User: The target is a DUF6303 family protein: MTTYRVVLAQGPRGNWRLFVALPGRVADWPTEEFAGTAIPSVSARAAALGRLGYRLAAGAFWGWDEDSDTAGGVILLAGAEVQPA

The starting binder is a nanobody: QVKLEESGGGLVQAGGSLRLSCAASERTFSRHSMAWFRQAPGAEREFVAVITRRGIITYYADSVKGRFTISRDNAKVTVYLQMNNLKREDTAVYFCAVRGDIDDDNILSGFGYWGQGTQVTVSS

Computed backbone of the complex, before any changes:
């Protein structure tokens, strides 16, 4: 079964979004947005993946990293392996 | 002016390997995601691989997954692309990129700093 990467990313206004990285144009990647600024729970991420047609791969877990915005602030990211549901 | 210098491109036979390097002149780029993109003649530039600041998250275009490995050395402010089992469809100019502005929703749309590219040519 082919697996893909899902990324959960904090936007510049603190908004969270989730996308599945696929071949082709980035603009066409399946994406879900979350309300509010709280880190989405594992179950909320799974529900969003389900709406996109994906599920976490067996044994997958979320790994966290960070990036910087132009003002030097921290942007949080998380990634995991997914597969078509 | 930010400078990204790619190296390691060249001519290689199918099934062979190359390792691309990209050194950044700005030390602060060690705090940002870095990526490789490629562009074949007449095609749109396409995503190849990205690595986050600390290297904990990597992801790849499906066409290179399992064959290419992105890595970074933050002390040298350098990103690498190890390319194994090269195929003719991998022929392209490969560009290093660094995330500049995270101003909108897509991790890949925020790459504002680009190298000039290095040619990779895979012969059959």
């Amino acid at each position: 079964m082919t697996t893909y990467r899902v990324v959960l990313a904090q936007g510049p206004r603190g908004n969270w979004r989730l996308f599945v990285a696929l071949p082709g144009r980035v603009a066409d990647w399946p994406t879900e947005e979350f309300a509010g600024t709280a880190i989405p729970s594992v179950s909320a991420r799974a529900a969003a993946l389900g709406r996109l047609g994906y599920r976490l791969a067996a044994g997958a877990f979320w790994g966290w990293d960070e990036d910087s915005d132009t003002a030097g602030g921290v942007i949080l990211l998380a990634g995991a392996e997914v597969q078509p549901a | 002016q930010v400078k990204l210098e790619e190296s390691g491109g060249g001519l290689v036979q199918a099934g062979g390997s190359l390792r691309l390097s990209c050194a950044a002149s700005e030390r602060t780029f060690s705090r940002h995601s870095m990526a490789w993109f490629r562009q074949a003649p007449g095609a749109e530039r396409e995503f190849v691989a990205v690595i986050t600041r600390r290297g904990i998250i990597t992801y790849y275009a499906d066409s290179v997954k399992g064959r290419f490995t992105i890595s970074r050395d933050n002390a040298k402010v350098t990103v690498y692309l190890q390319m194994n089992n090269l195929k003719r469809e991998d022929t392209a100019v490969y560009f290093c990129a660094v995330r500049g502005d995270i101003d909108d929703d897509n991790i890949l749309s925020g790459f504002g700093y680009w190298g000039q590219g290095t040619q990779v040519t895979v012969s059959s």

How does it sit on the target?

Reply: It has no reliably predicted placement, so there are no contacts to describe. All structures and binding changes here are computed, and none is confirmed by experiment. Numbering runs sequentially along each chain rather than following an antibody scheme.

User: What does a first step of I57T in CDR2 and D101V in CDR3 do?

Reply: Predicted binding is weaker, so the start remains the running best. One swap adds a hydroxyl and the other removes a charge, but neither design settles onto the target clearly enough to show why.

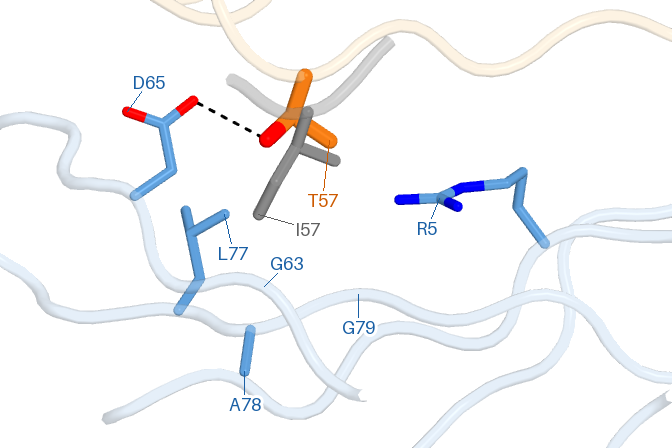
I57T, with the old side chain gray, the new one orange, and target residues including Arg5, Asp65 and Leu77 blue. Here and below, any dashes link polar atoms that lie close in one sampled model; the text counts only contacts that most of the models share.

User: And R31F in CDR1?

Reply: It is predicted to be tolerated, scoring about level with the start, and is not kept. Trading a positive charge for an aromatic ring leaves the placement uncertain.

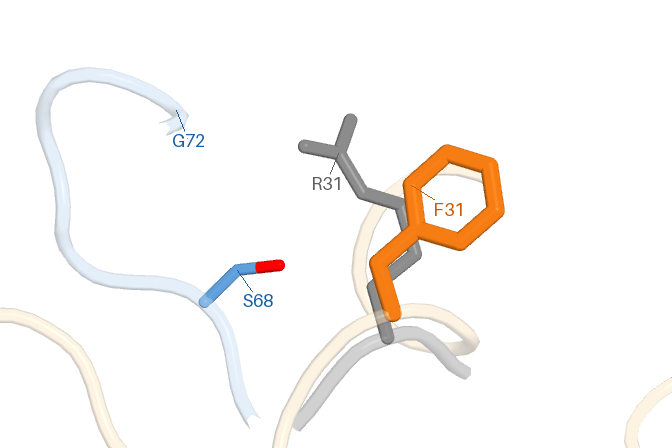
R31F with target Ser68 and Gly72.

User: What about I57G?

Reply: Removing this side chain is expected to hurt. Glycine offers less hydrophobic surface and more flexibility, but there is still no dependable model to explain the result.

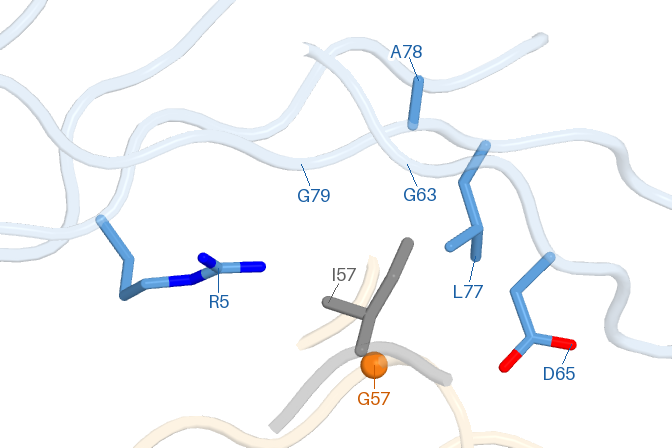
I57G with target Arg5, Asp65 and Leu77.

User: What about T58V in CDR2 with D105Y in CDR3?

Reply: Predicted binding is far stronger, and this becomes the running best. The nanobody now takes a definite position. Its Tyr105 lies against target Ala9, Gln10, Gly11, Trp16 and Arg17 and hydrogen-bonds to Asn15, while its Val58 only grazes target Arg5. A broad ring plausibly suits that surface better than aspartate, though the credit cannot be divided between the swaps.

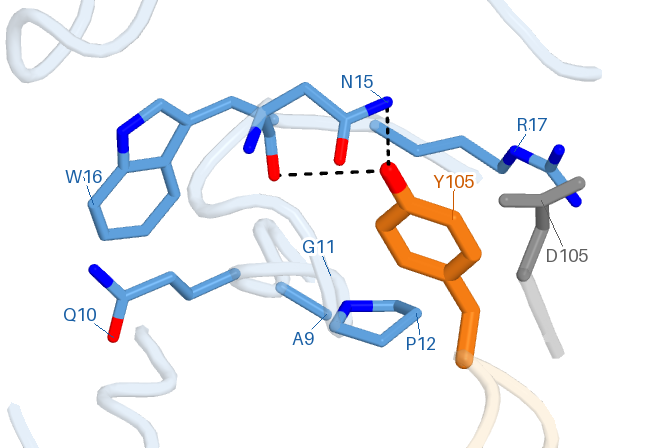
D105Y with target Ala9, Asn15, Trp16 and Arg17.

User: From there, what does R54S in CDR2 do?

Reply: It is predicted to diminish binding sharply. Binder Arg54 rests on target Asp65, bonds to it through its own backbone, and hydrogen-bonds to the backbone of target Trp64. With serine the placement becomes uncertain, suggesting that a short side chain gives too little support here.

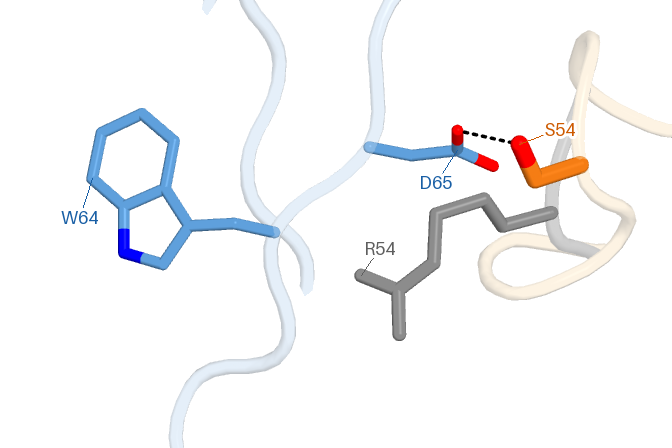
R54S with target Trp64 and Asp65.

User: And G55R and Y59W in CDR2, with L108Y in CDR3?

Reply: The trio scores far below the running best. Beforehand, the backbone of binder Gly55 bonds to target Asp65, and binder Leu108 leans on target Val26. Binder Tyr59 meets target Ala21 and Trp29 and bonds to the Leu22 backbone. All three swaps add bulk, so crowding is possible, but the variant has no trustworthy arrangement to inspect.

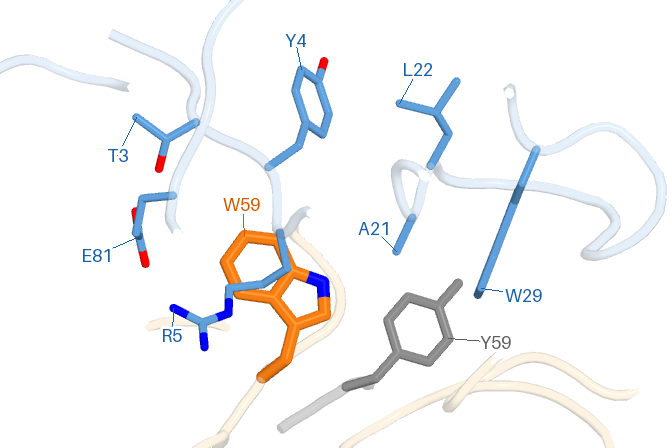
Y59W with target Ala21, Leu22 and Trp29.

User: How about R53Y in CDR2, with I102F and Y105N in CDR3?

Reply: Predicted binding is weaker. Binder Tyr53 still touches target Glu66 but lacks arginine's salt bridge, which binder Arg31 takes up while losing its bond to target Ser68. Binder Phe102 keeps target Asp69 and Ile75 but loses Asp67, Ser68 and Val74. Binder Asn105 exchanges tyrosine's broad contact for a backbone bond to target Arg17. Thinner packing is a likely cause, with no single swap isolated.

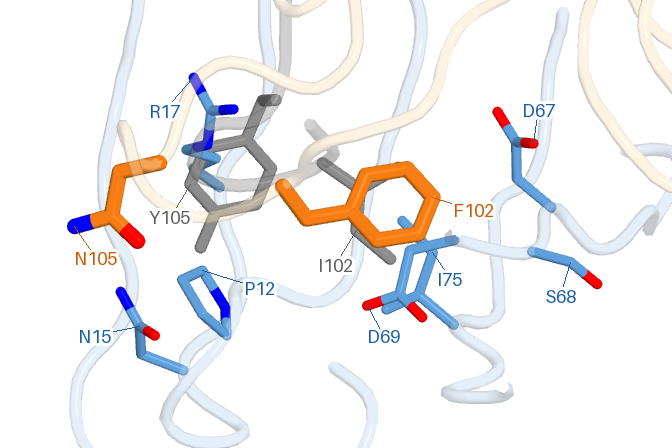
Y105N and I102F, with the old binder laid onto the new pose, beside target Arg17, Asp69 and Ile75.

User: What if R54S comes with V58T and, in CDR3, I107P?

Reply: That is predicted to be very damaging. Binder Ser54 bonds to target Asp65 but loses Trp64, Thr58 makes a backbone bond to target Arg5, and Pro107 presses on target Phe19 and Trp29, where isoleucine only brushes Phe19. Despite gains at binder Ile57 and Tyr59, binder His32 lets go of target Ser68 and Asp69. R54S is already costly alone, so the other swaps are hard to judge.

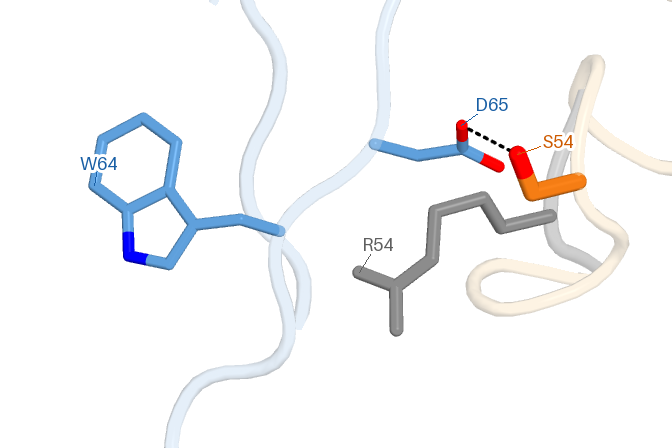
R54S beside target Trp64 and Asp65.

User: What about I56V in CDR2, with R99F and Y113R in CDR3?

Reply: They are expected to hurt badly, and no clear binding mode remains. In the running best, Ile56 fits against target Gly63, Trp64 and Asp65, with backbone bonds to Arg5 and Asp65. Binder Arg99 forms a salt bridge with target Asp67, and Tyr113 rests on target Thr70. Phenylalanine cannot replace that charge pair, which may be part of the cost.

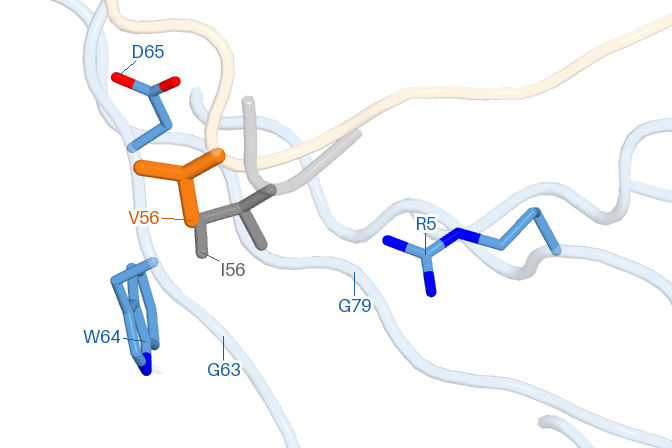
I56V with target Gly63, Trp64 and Asp65.

User: And G55P, with D103W and L108S in CDR3?

Reply: Predicted binding is much weaker, with the placement unresolved. Proline lacks an amide hydrogen and restricts the backbone, so it could disturb binder Gly55's bond to target Asp65. Serine offers target Val26 less surface than leucine, and tryptophan adds bulk where binder Asp103 just reaches target Pro12. Any of these could contribute.

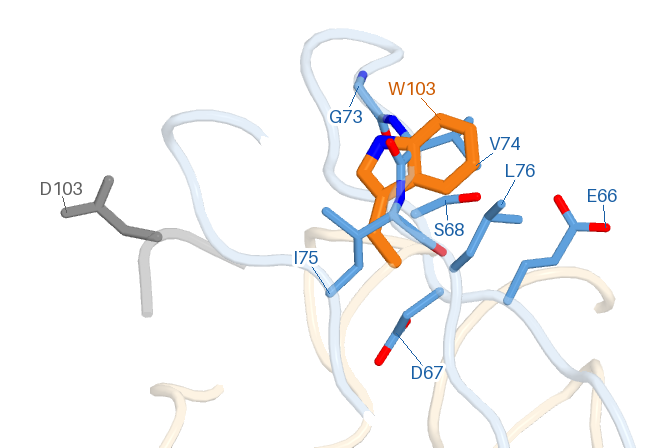
D103W, laid onto the earlier design's pose, with target Glu66, Asp67 and Ile75.

User: How do R53F, R99Y and I107V fare?

Reply: They score far below the running best and give no convincing complex. The aromatic swaps remove the arginines that pair with target Glu66 and Asp67, while valine shortens a side chain that scarcely reaches target Phe19. Losing both salt bridges is a plausible explanation.

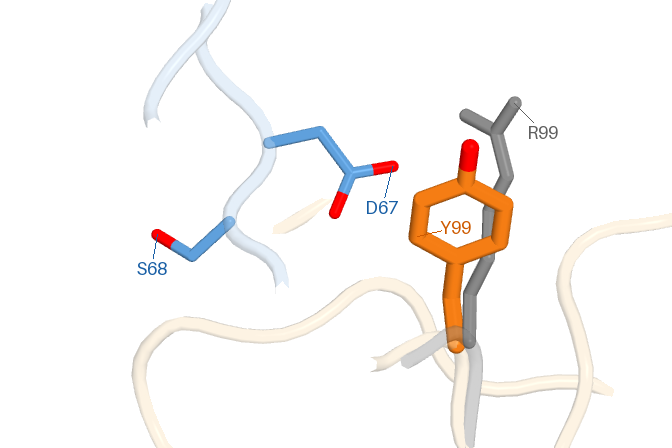
R99Y, laid onto the earlier design's pose, with target Asp67 and Ser68.

User: What does V58W do alone?

Reply: It is predicted to diminish binding greatly, and the nanobody loses its defined position. Binder Val58's faint contact with target Arg5 does not explain so large an effect, though tryptophan may simply be too big here.

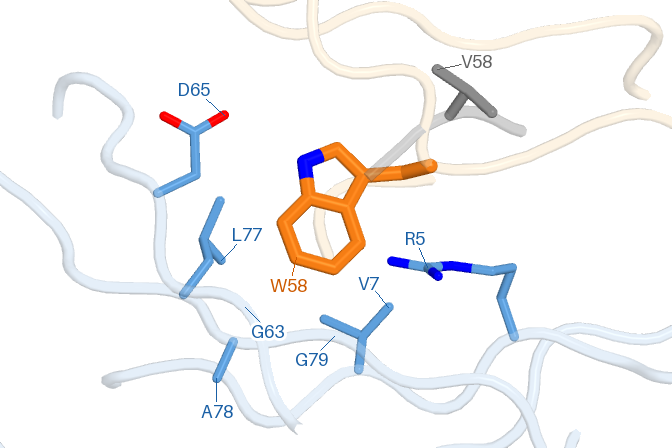
V58W with target Arg5, Val7 and Leu77.

User: And R54F alone?

Reply: It is predicted to boost binding and joins the running best. Binder Phe54 gives up the bond to target Trp64, keeps the backbone bond and packing with Asp65, and also covers Glu66. Binder Arg53 gains a backbone bond to target Asp65, while Tyr105 leaves target Trp16. Alongside the serine result, this suggests that position 54 needs packing surface more than charge.

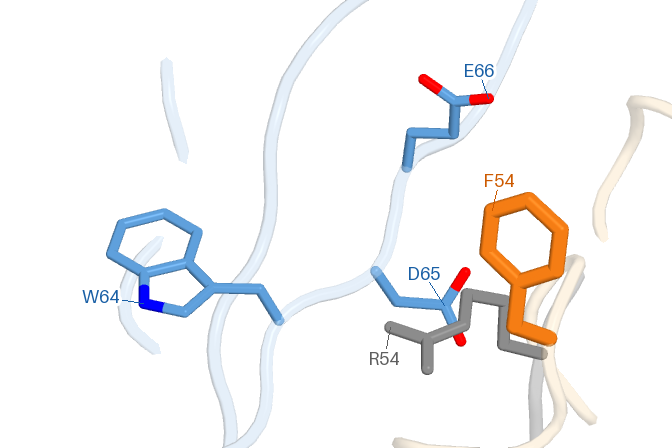
R54F with target Trp64, Asp65 and Glu66.

User: What about S33Y in CDR1, with T52Q and I57S in CDR2?

Reply: This step is expected to hurt severely, leaving no reliable placement. Binder Ser33 and Thr52 hydrogen-bond to target Asp67 and Asp65 respectively, and longer side chains may not fit there. Serine at 57 also strips away hydrophobic surface that lies against target Val7, Leu77, Ala78 and Gly79.

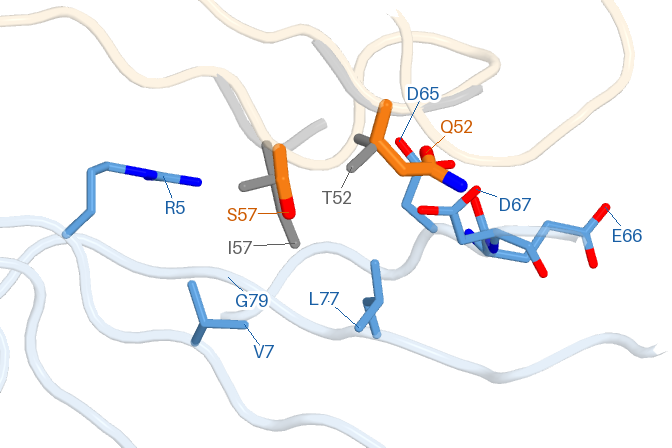
I57S and T52Q, laid onto the earlier design's pose, with target Val7, Asp65 and Leu77.

User: And S33P by itself?

Reply: Predicted binding is far weaker. Binder Ser33 bonds to target Asp67 through both backbone and side chain, whereas proline, with no hydrogen to donate, merely rests against it. Binder Arg31 and His32 also lose their bonds to target Ser68. New contacts from His32 to target Asp67 and from Asp101 to target Thr70 apparently do not compensate.

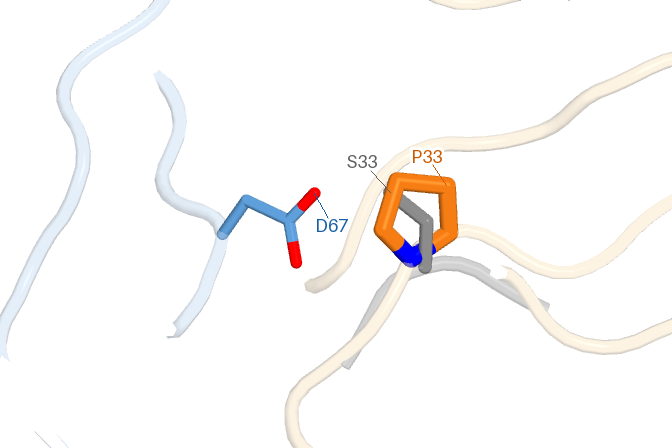
S33P with target Asp67.

User: What about T52S, G55R and D101R?

Reply: Together they are predicted to be advantageous, and all are carried forward. Binder Ser52 keeps threonine's hydrogen bond to target Asp65 without its packing, and Arg55 keeps glycine's backbone bond there. Binder Arg101 grazes target Asp69, where aspartate has no steady partner. Binder Ile56 gains target Gly79 and Tyr105 gains contacts with target Arg17 and Ile75, while Ile57 loses target Leu77 and Ala78. Added positive charge may suit this acidic stretch, but the swaps' shares are unknown.

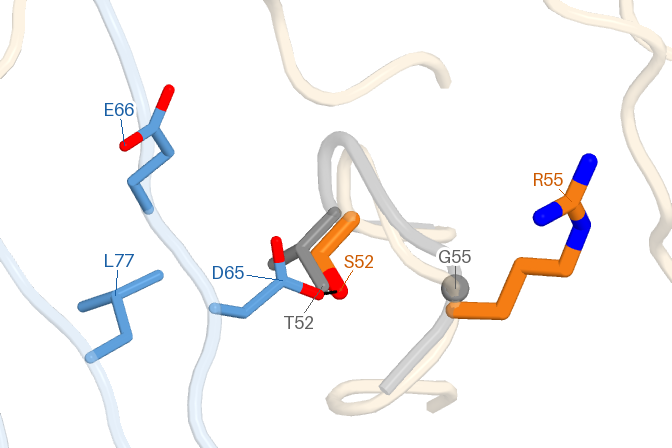
T52S and G55R with target Asp65, Glu66 and Leu77.

User: And R99N, R101F and I107L, all in CDR3?

Reply: They score far below the running best, with no settled arrangement. The swaps remove binder Arg99's salt bridge to target Asp67 and the charge near target Asp69. They also reshape binder Ile107, which by now nestles against target Val7, Phe19 and Trp29. Both charge and fit may suffer.

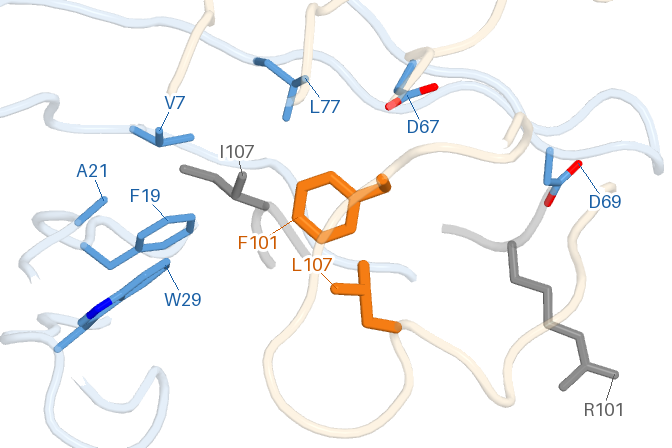
I107L and R101F, laid onto the earlier design's pose, with target Phe19, Trp29 and Asp69.

User: Which design is best overall?

Reply: The one carrying T52S, R54F, G55R, T58V, D101R and D105Y, which has a confidently modelled interface and far stronger predicted binding than the start: QVKLEESGGGLVQAGGSLRLSCAASERTFSRHSMAWFRQAPGAEREFVAVISRFRIIVYYADSVKGRFTISRDNAKVTVYLQMNNLKREDTAVYFCAVRGRIDDYNILSGFGYWGQGTQVTVSS

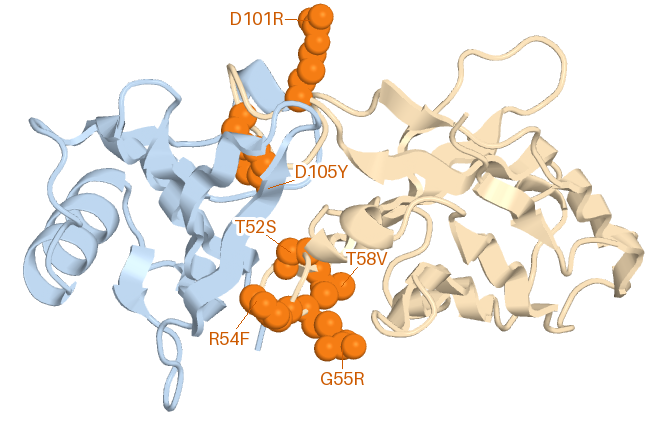
The final complex, with the target pale blue, the binder pale orange and side chains that differ from the start as orange spheres.

User: What does this target want from a binder?

Reply: The predictions favor a close grip on the target's acidic stretch from Asp65 to Thr70. Binder Arg53 and Arg99 supply salt bridges to target Glu66 and Asp67, and small hydroxyl side chains at 33 and 52 bond to target Asp67 and Asp65. Backbone bonds from binder positions 31, 33, 54 to 56 and 100 run along the same stretch.

Around it, they favor packing: a large side chain at binder position 54, preferably phenylalanine, tyrosines at 59 and 105, and isoleucines at 56, 57, 102 and 107. In the final model, binder Tyr105 lies against target Asp67, Ile75 and Leu77, and Ile107 meets the hydrophobic patch of target Val7, Phe19 and Trp29.

Single swaps argue against proline at 33, serine at 54, glycine at 57 and tryptophan at 58. Removing binder Arg53 or Arg99 also looks unfavorable, although that evidence comes only from combined swaps.